Antibody Fv design against a Pedobacter ferredoxin subunit

The target was the ferredoxin subunit of a nitrite reductase or ring-hydroxylating dioxygenase from Pedobacter: MIRVAWVILLVSILSSCGKTTNVVPNVAVNLNLPLTDPRLINLSSSGRAVLLNGYGVSGLVLYRTILNGYVAYDRCSTVNPEKRCAVVLDEGAFTVSDPCSGAKFLLEDGSPAKAPATLSLKEYSVRVAGNTIQVTN

The starting Fv, numbered sequentially along each chain, was: VH: QVQLVQSGAEVKKPGSSVKVSCKASGYSLADSLTHWVRQAPGQGLEWMGIILAKFNVKYYNQRFKGRVTITADESTSTAYMELSSLRSEDTAVYYCARQRYQKNYIDYWGQGTLVTVSS VL: DIVMTQTPLSLSVTPGQPASISCRSSQSLVDFILNDDVHWYLQKPGQSPQLLIYKNSNRFSGVPDRFSGSGSGTDFTLKISRVEAEDVGVYYCMQSPPDLPTFGQGTKLEIK

Predicted starting complex, target first:
Amino acid sequence: MIRVAWVILLVSILSSCGKTTNVVPNVAVNLNLPLTDPRLINLSSSGRAVLLNGYGVSGLVLYRTILNGYVAYDRCSTVNPEKRCAVVLDEGAFTVSDPCSGAKFLLEDGSPAKAPATLSLKEYSVRVAGNTIQVTN
Amino acid sequence: QVQLVQSGAEVKKPGSSVKVSCKASGYSLADSLTHWVRQAPGQGLEWMGIILAKFNVKYYNQRFKGRVTITADESTSTAYMELSSLRSEDTAVYYCARQRYQKNYIDYWGQGTLVTVSS
Amino acid sequence: DIVMTQTPLSLSVTPGQPASISCRSSQSLVDFILNDDVHWYLQKPGQSPQLLIYKNSNRFSGVPDRFSGSGSGTDFTLKISRVEAEDVGVYYCMQSPPDLPTFGQGTKLEIK
Repeated sequence: MIRVAWVILLVSILSSCGKTTNVVPNVAVNLNLPLTDPRLINLSSSGRAVLLNGYGVSGLVLYRTILNGYVAYDRCSTVNPEKRCAVVLDEGAFTVSDPCSGAKFLLEDGSPAKAPATLSLKEYSVRVAGNTIQVTN
Repeated sequence: QVQLVQSGAEVKKPGSSVKVSCKASGYSLADSLTHWVRQAPGQGLEWMGIILAKFNVKYYNQRFKGRVTITADESTSTAYMELSSLRSEDTAVYYCARQRYQKNYIDYWGQGTLVTVSS
Repeated sequence: DIVMTQTPLSLSVTPGQPASISCRSSQSLVDFILNDDVHWYLQKPGQSPQLLIYKNSNRFSGVPDRFSGSGSGTDFTLKISRVEAEDVGVYYCMQSPPDLPTFGQGTKLEIK
């Protein structure tokens, strides 16, 4: 009884320790959409992005690079990621902002564009084939 | 009026470098992309690279094996292309060209800069 | 790289007659975007290239309506309904996307 209680307590402590790291956690991502999905219309032009809720930690940003490739990021800001603050698209192009901290990130490679950002957005793998876009970790 | 004005023709020896300038007017260099394209005598067009000046984002055609460096100076509204370790095969007219961001095509070209590489 | 193949490579046309230039991509351009993105340029003798048609069929500002573009998938066409002396030069098609921009090898248009 007492040893089982200690094991349960240790497991609870270890589970909460994951929240003390200053990184966006790994979660399963498996998105599969046809390229004709209306939510993707902005990806028809380079330098543009779309936001998709319900995936990853805080949703996804999908972005069309200036050489017309595709990249995907978790919307969870790397500034205080335990808050799960989701980045939003800036007016114009090329960056997203964390409305909680004012940090900005460059969409081309996910890198910090404005303080207090110091870590890049979490990136996911993107494949485009057979008229579908696939995003996986 | 959108205009791209390039530096004058150059004659270079093999093994040296050349830096071609491209001054933009009638638009913001920061809100557009600048391409570099060359044309050897009697030949077609060959894409060299691109820069988004606002964020210093660059991509290069790997066929040049790191010999190309593309830069921009927003304060002077000027883009630059430097080609190093010149060979006779690099003799060409070098063009800068504009792509408006969120458009997928080049719309305006500079007048071209002839670079001649000879011993 | 996507290879763009133009035919013919040279074209000799009597003034007032139509001309047609074909451009074929090595793979379908539709797979990367919901749009076909082939663009057409004219390089007149001694000049830099100038945009004629963007995104298959849209005439650029100042381009006469005798120029038209069409096509989808892998096959694209530039047509000139009545060739004029000022149309002399080399015509290039270009794709961009999916990767680095690639040009066709060019079609030289001459007046006979």

All structures and effects below were predicted computationally, and none was confirmed by experiment.

Step 1 made the replacement VL P97->A in CDR-L3, where the proline had rested against target N68. Predicted binding improved, and this design became the reference, the best so far and the basis for further edits. The alanine only grazed target R64, L67 and N68, but hydrogen bonds formed from the VL S96 backbone to target N68 and from VH Y101 to the target G92 backbone. Removing the rigid ring may have let the loop settle.

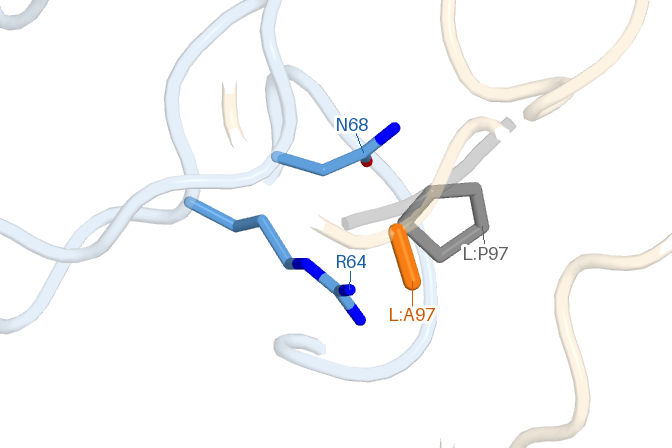
VL P97->A near target R64 and N68, with the old side chain gray, the new one orange and target residues blue. Only one of the repeated predictions is pictured each time, with dashes for its possible hydrogen bonds; a bond that most other predictions lack is treated as absent in the text.

Step 2 combined VH L52->I with VL F32->M/A97->L. VH L52 had touched target I66 and F94, VL F32 had met target L35, and VL A97 had made only glancing contacts. This binder was a weaker predicted hit than the reference and was dropped. Isoleucine kept both partners, but methionine found no stable contact, leucine added none, and VH Y101 lost its bond to target G92. No single replacement could be blamed.

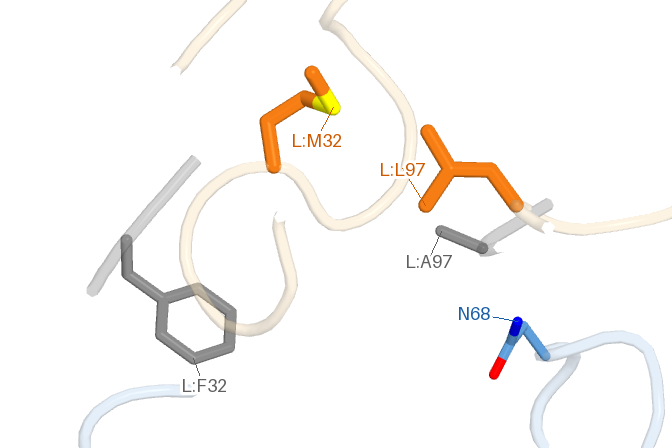
VL F32->M/A97->L near target N68, with the old binder laid onto the new pose.

Step 3 tried VL I33->F/D37->Y/S96->N. I33 had lacked a steady partner, D37 had formed a salt bridge with target R64, and the S96 backbone had bonded to target N68. Our model estimated that the set boosted binding, and it became the reference. The phenylalanine lay against target L35, L43 and S44, the tyrosine hydrogen-bonded to target R64 and the S44 backbone, and the asparagine kept the backbone bond. The two rings probably covered enough new surface to outweigh the lost salt bridge.

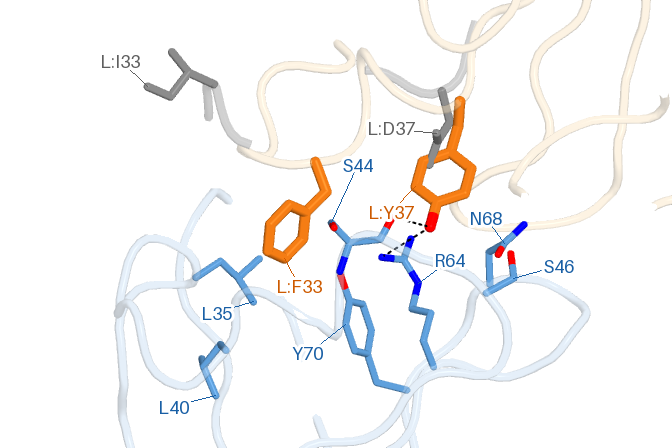
VL I33->F/D37->Y among target L35, L40, S44, R64, N68 and Y70.

Step 4 was VL F32->G, removing a ring that had touched target L35 and T36. Predicted binding remained comparable, so the reference stood. Glycine merely brushed that area, while VL F33 gained contact with target Y70, perhaps in compensation.

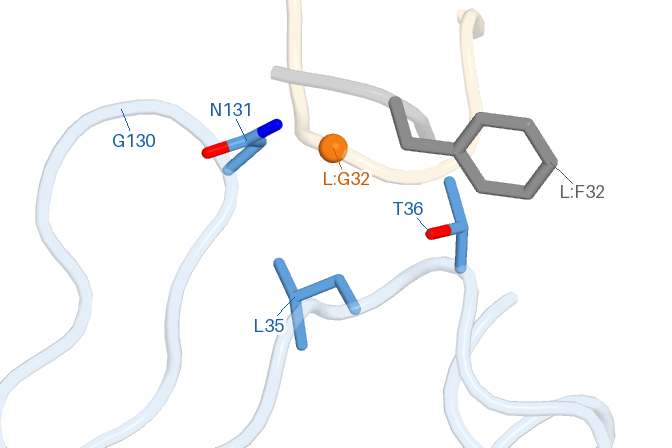
VL F32->G beside target L35, T36, G130 and N131.

Step 5 introduced VH L29->F/D31->T/Y101->R. Only Y101 had engaged the target, touching its G47, A93 and F94 and bonding to the G47 backbone. This binder was a stronger predicted hit and became the reference. The arginine hydrogen-bonded to target Y63 and the backbones of G92 and A93, and through its own backbone to target S46. VH T31 reached target F94, VH F29 stayed out of contact, and VL F32 spread onto target V128, N131 and T132. Arginine's reach and multiple donors plausibly suited the exposed backbone, though its effect was not isolated.

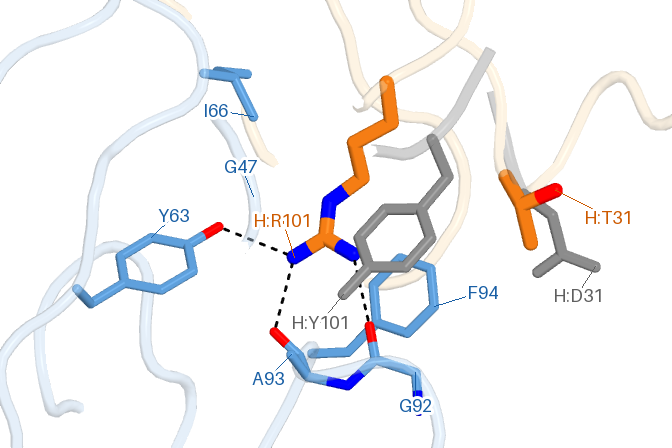
VH D31->T/Y101->R with target G47, Y63, G92, A93 and F94.

Step 6 paired VH Q102->G with VL F32->G/D99->K. The glutamine had touched target R48 and bonded to the G47 backbone, the phenylalanine had covered a largely hydrophobic patch including target L35, L40, V128 and I133, and the aspartate had no lasting contact. Our model estimated that these replacements diminished binding, and they were discarded. VH G102 made backbone bonds to target S45 and S46, but VH R101 lost its S46 bond and sat near the like charge of target R48. VL G32 left the patch mostly bare, and VL K99 found no partner. Either glycine might have been responsible.

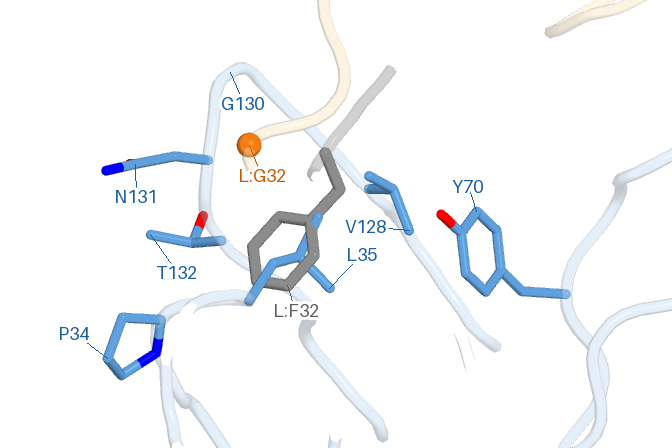
VL F32->G by target P34, L35, V128, N131 and T132.

Step 7 made VL N56->G/P98->K/D99->K, at positions with no persistent target contact. Modelled binding remained comparable, and the reference was kept. Of the three, only K99 even skimmed the target, at L67, which probably explained the tolerance.

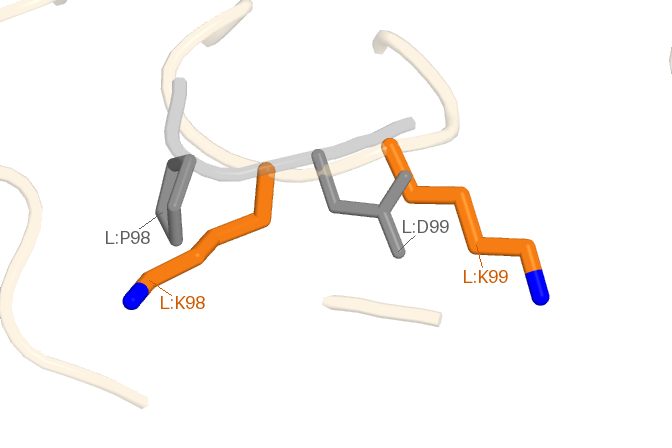
VL P98->K/D99->K, with no target residue close enough to draw.

Step 8 tested VL D99->K alone, again replacing an unengaged aspartate. The binder was a comparable predicted hit, and the reference stayed. Lysine also remained off the target, suggesting that charge here mattered little.

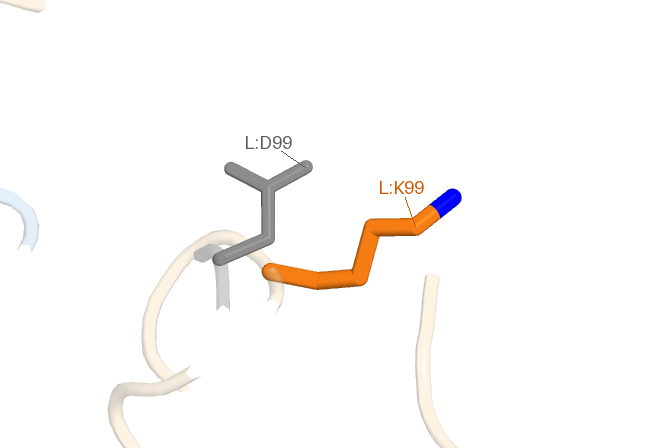
VL D99->K, with no target residue within drawing range.

Step 9 tried VH T31->M/Y59->N/R101->G. T31 had touched target F94, Y59 had lain against target I66 and L67 and bonded to E108, and R101 had held its hydrogen-bond network. Our model estimated that the set diminished binding, so it was not kept. Methionine still met target F94, but asparagine retained only target L67, and glycine lost the whole network. The two shortened side chains were the likely cause.

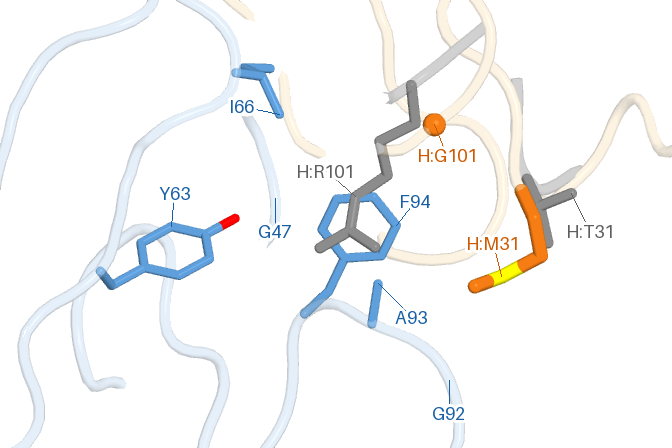
VH T31->M/R101->G with target G47, Y63, G92, A93 and F94.

Step 10 joined VH R101->K/N104->S with VL A97->V. The arginine had bonded to target S46, Y63, G92 and A93, the asparagine to both side chain and backbone of target S46, and the alanine had touched target N68. Predicted binding deteriorated sharply, leaving the reference in place. Of those bonds, lysine kept only the one to G92 and serine none, while valine still met N68. Preserving charge or polarity apparently could not make up for lost hydrogen-bond geometry.

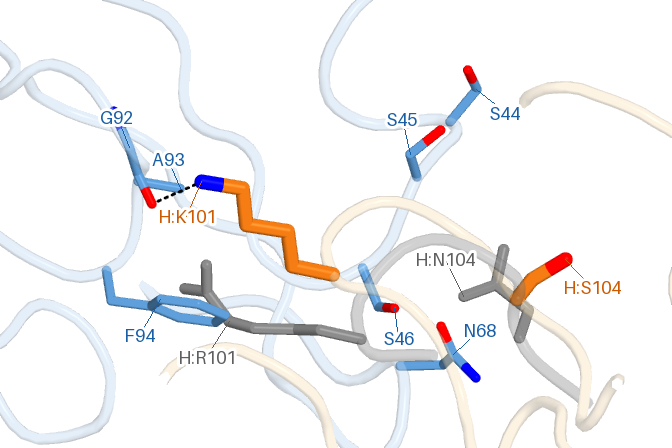
VH R101->K/N104->S near target S44, S46, G92, A93 and F94.

Step 11 was VH L52->Y, at a leucine that had leaned on target F94. This binder was a far weaker predicted hit and was set aside. Tyrosine still touched F94, but VH K54 no longer did. VH R101 exchanged its bond to target A93 for one to G47, and VL N35 lost its bond to target S44. The larger ring may have displaced its neighbors, although the contacts did not fully explain so large a drop.

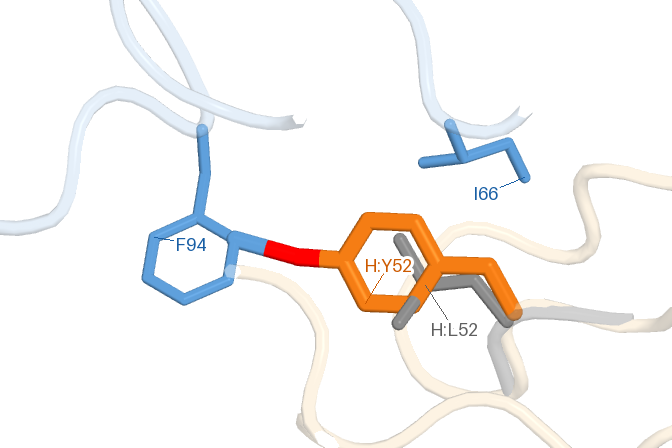
VH L52->Y beside target I66 and F94.

Step 12 combined VH F55->Y/V57->N with VL Y37->N. F55 had contacted target F94, T95 and L106, V57 had touched target E108, and Y37 had bonded to target S44 and R64. Our model estimated that the combination greatly diminished binding, and the reference was retained. VH Y55 lost target F94, VH N57 still met target E108, and VL N37 made neither of the tyrosine's bonds. The damage could have come from either chain or both.

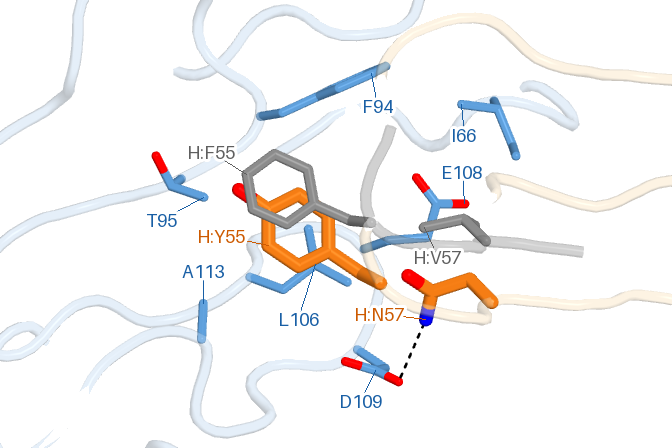
VH F55->Y/V57->N with target F94, T95, L106 and E108.

Step 13 made VH N56->D at a CDR-H2 position without a regular target partner. Computed binding remained comparable, and the reference was unchanged. The aspartate likewise made no contact, which probably left its charge with little to affect.

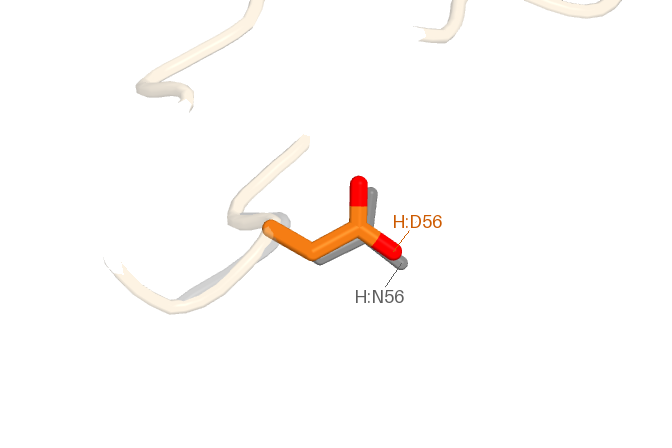
VH N56->D, with no target residue near enough to show.

Step 14 revisited VL F32->G alone, now that the ring spanned target P34, L35, L40, V128, N131, T132 and I133. The binder was a comparable predicted hit and was not adopted. Glycine only grazed target L35 and G130, so the contacts did not explain the tolerance. Together with step 8, this pointed to VH Q102->G, alone or in combination, as the likely liability in step 6.

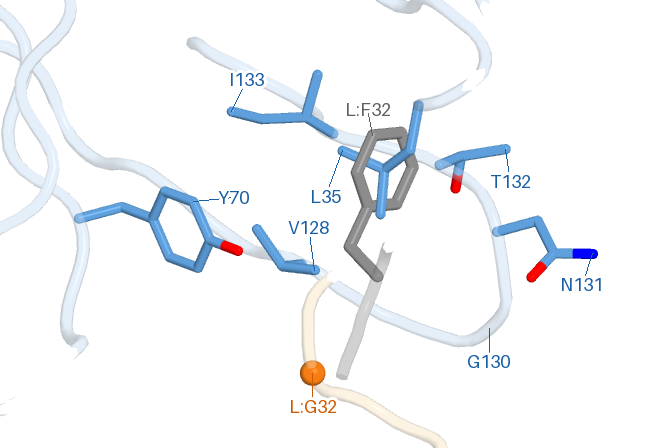
VL F32->G near target L35, V128, G130, N131, T132 and I133.

The best design came from step 5, carried VH L29->F/D31->T/Y101->R and VL I33->F/D37->Y/S96->N/P97->A, and was predicted to bind far better than the start: VH: QVQLVQSGAEVKKPGSSVKVSCKASGYSFATSLTHWVRQAPGQGLEWMGIILAKFNVKYYNQRFKGRVTITADESTSTAYMELSSLRSEDTAVYYCARQRRQKNYIDYWGQGTLVTVSS VL: DIVMTQTPLSLSVTPGQPASISCRSSQSLVDFFLNDYVHWYLQKPGQSPQLLIYKNSNRFSGVPDRFSGSGSGTDFTLKISRVEAEDVGVYYCMQNAPDLPTFGQGTKLEIK

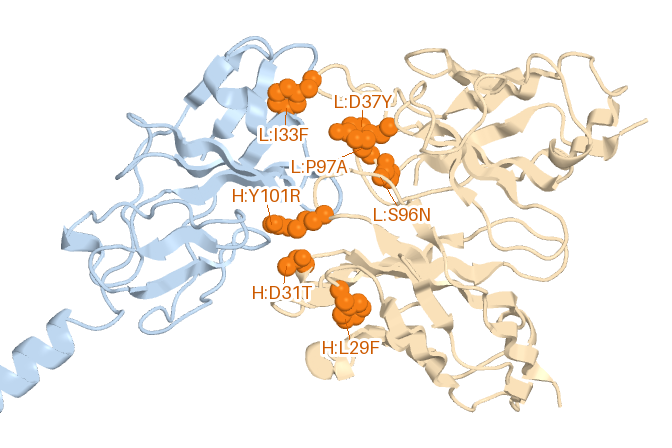
The whole final complex, with the target pale blue, the binder pale orange and side chains that differ from the start as orange spheres.

Overall, the predictions favored hydrogen-bonding side chains in CDR-H3: arginine at VH 101 for target Y63, G92 and A93, glutamine at VH 102 for target G47, and asparagine at VH 104 for target S46. Around target F94 they favored nonpolar VH L52 and F55, with VH Y59 bridging target I66, L67 and E108. In VL they favored aromatic F33 near target L40 and L43, Y37 between target S44 and R64, and a small A97 beside target N68. Most of these preferences came from grouped replacements, and only alanine over proline at VL 97 and leucine over tyrosine at VH 52 were isolated. The changes to avoid were that tyrosine and, less certainly, shorter side chains at VH 59, 101, 102 and 104 or VL 37. VH 56 and VL 56, 98 and 99 tolerated the replacements tried, and VL F32, despite its broad contact, could become glycine with little change in predicted binding.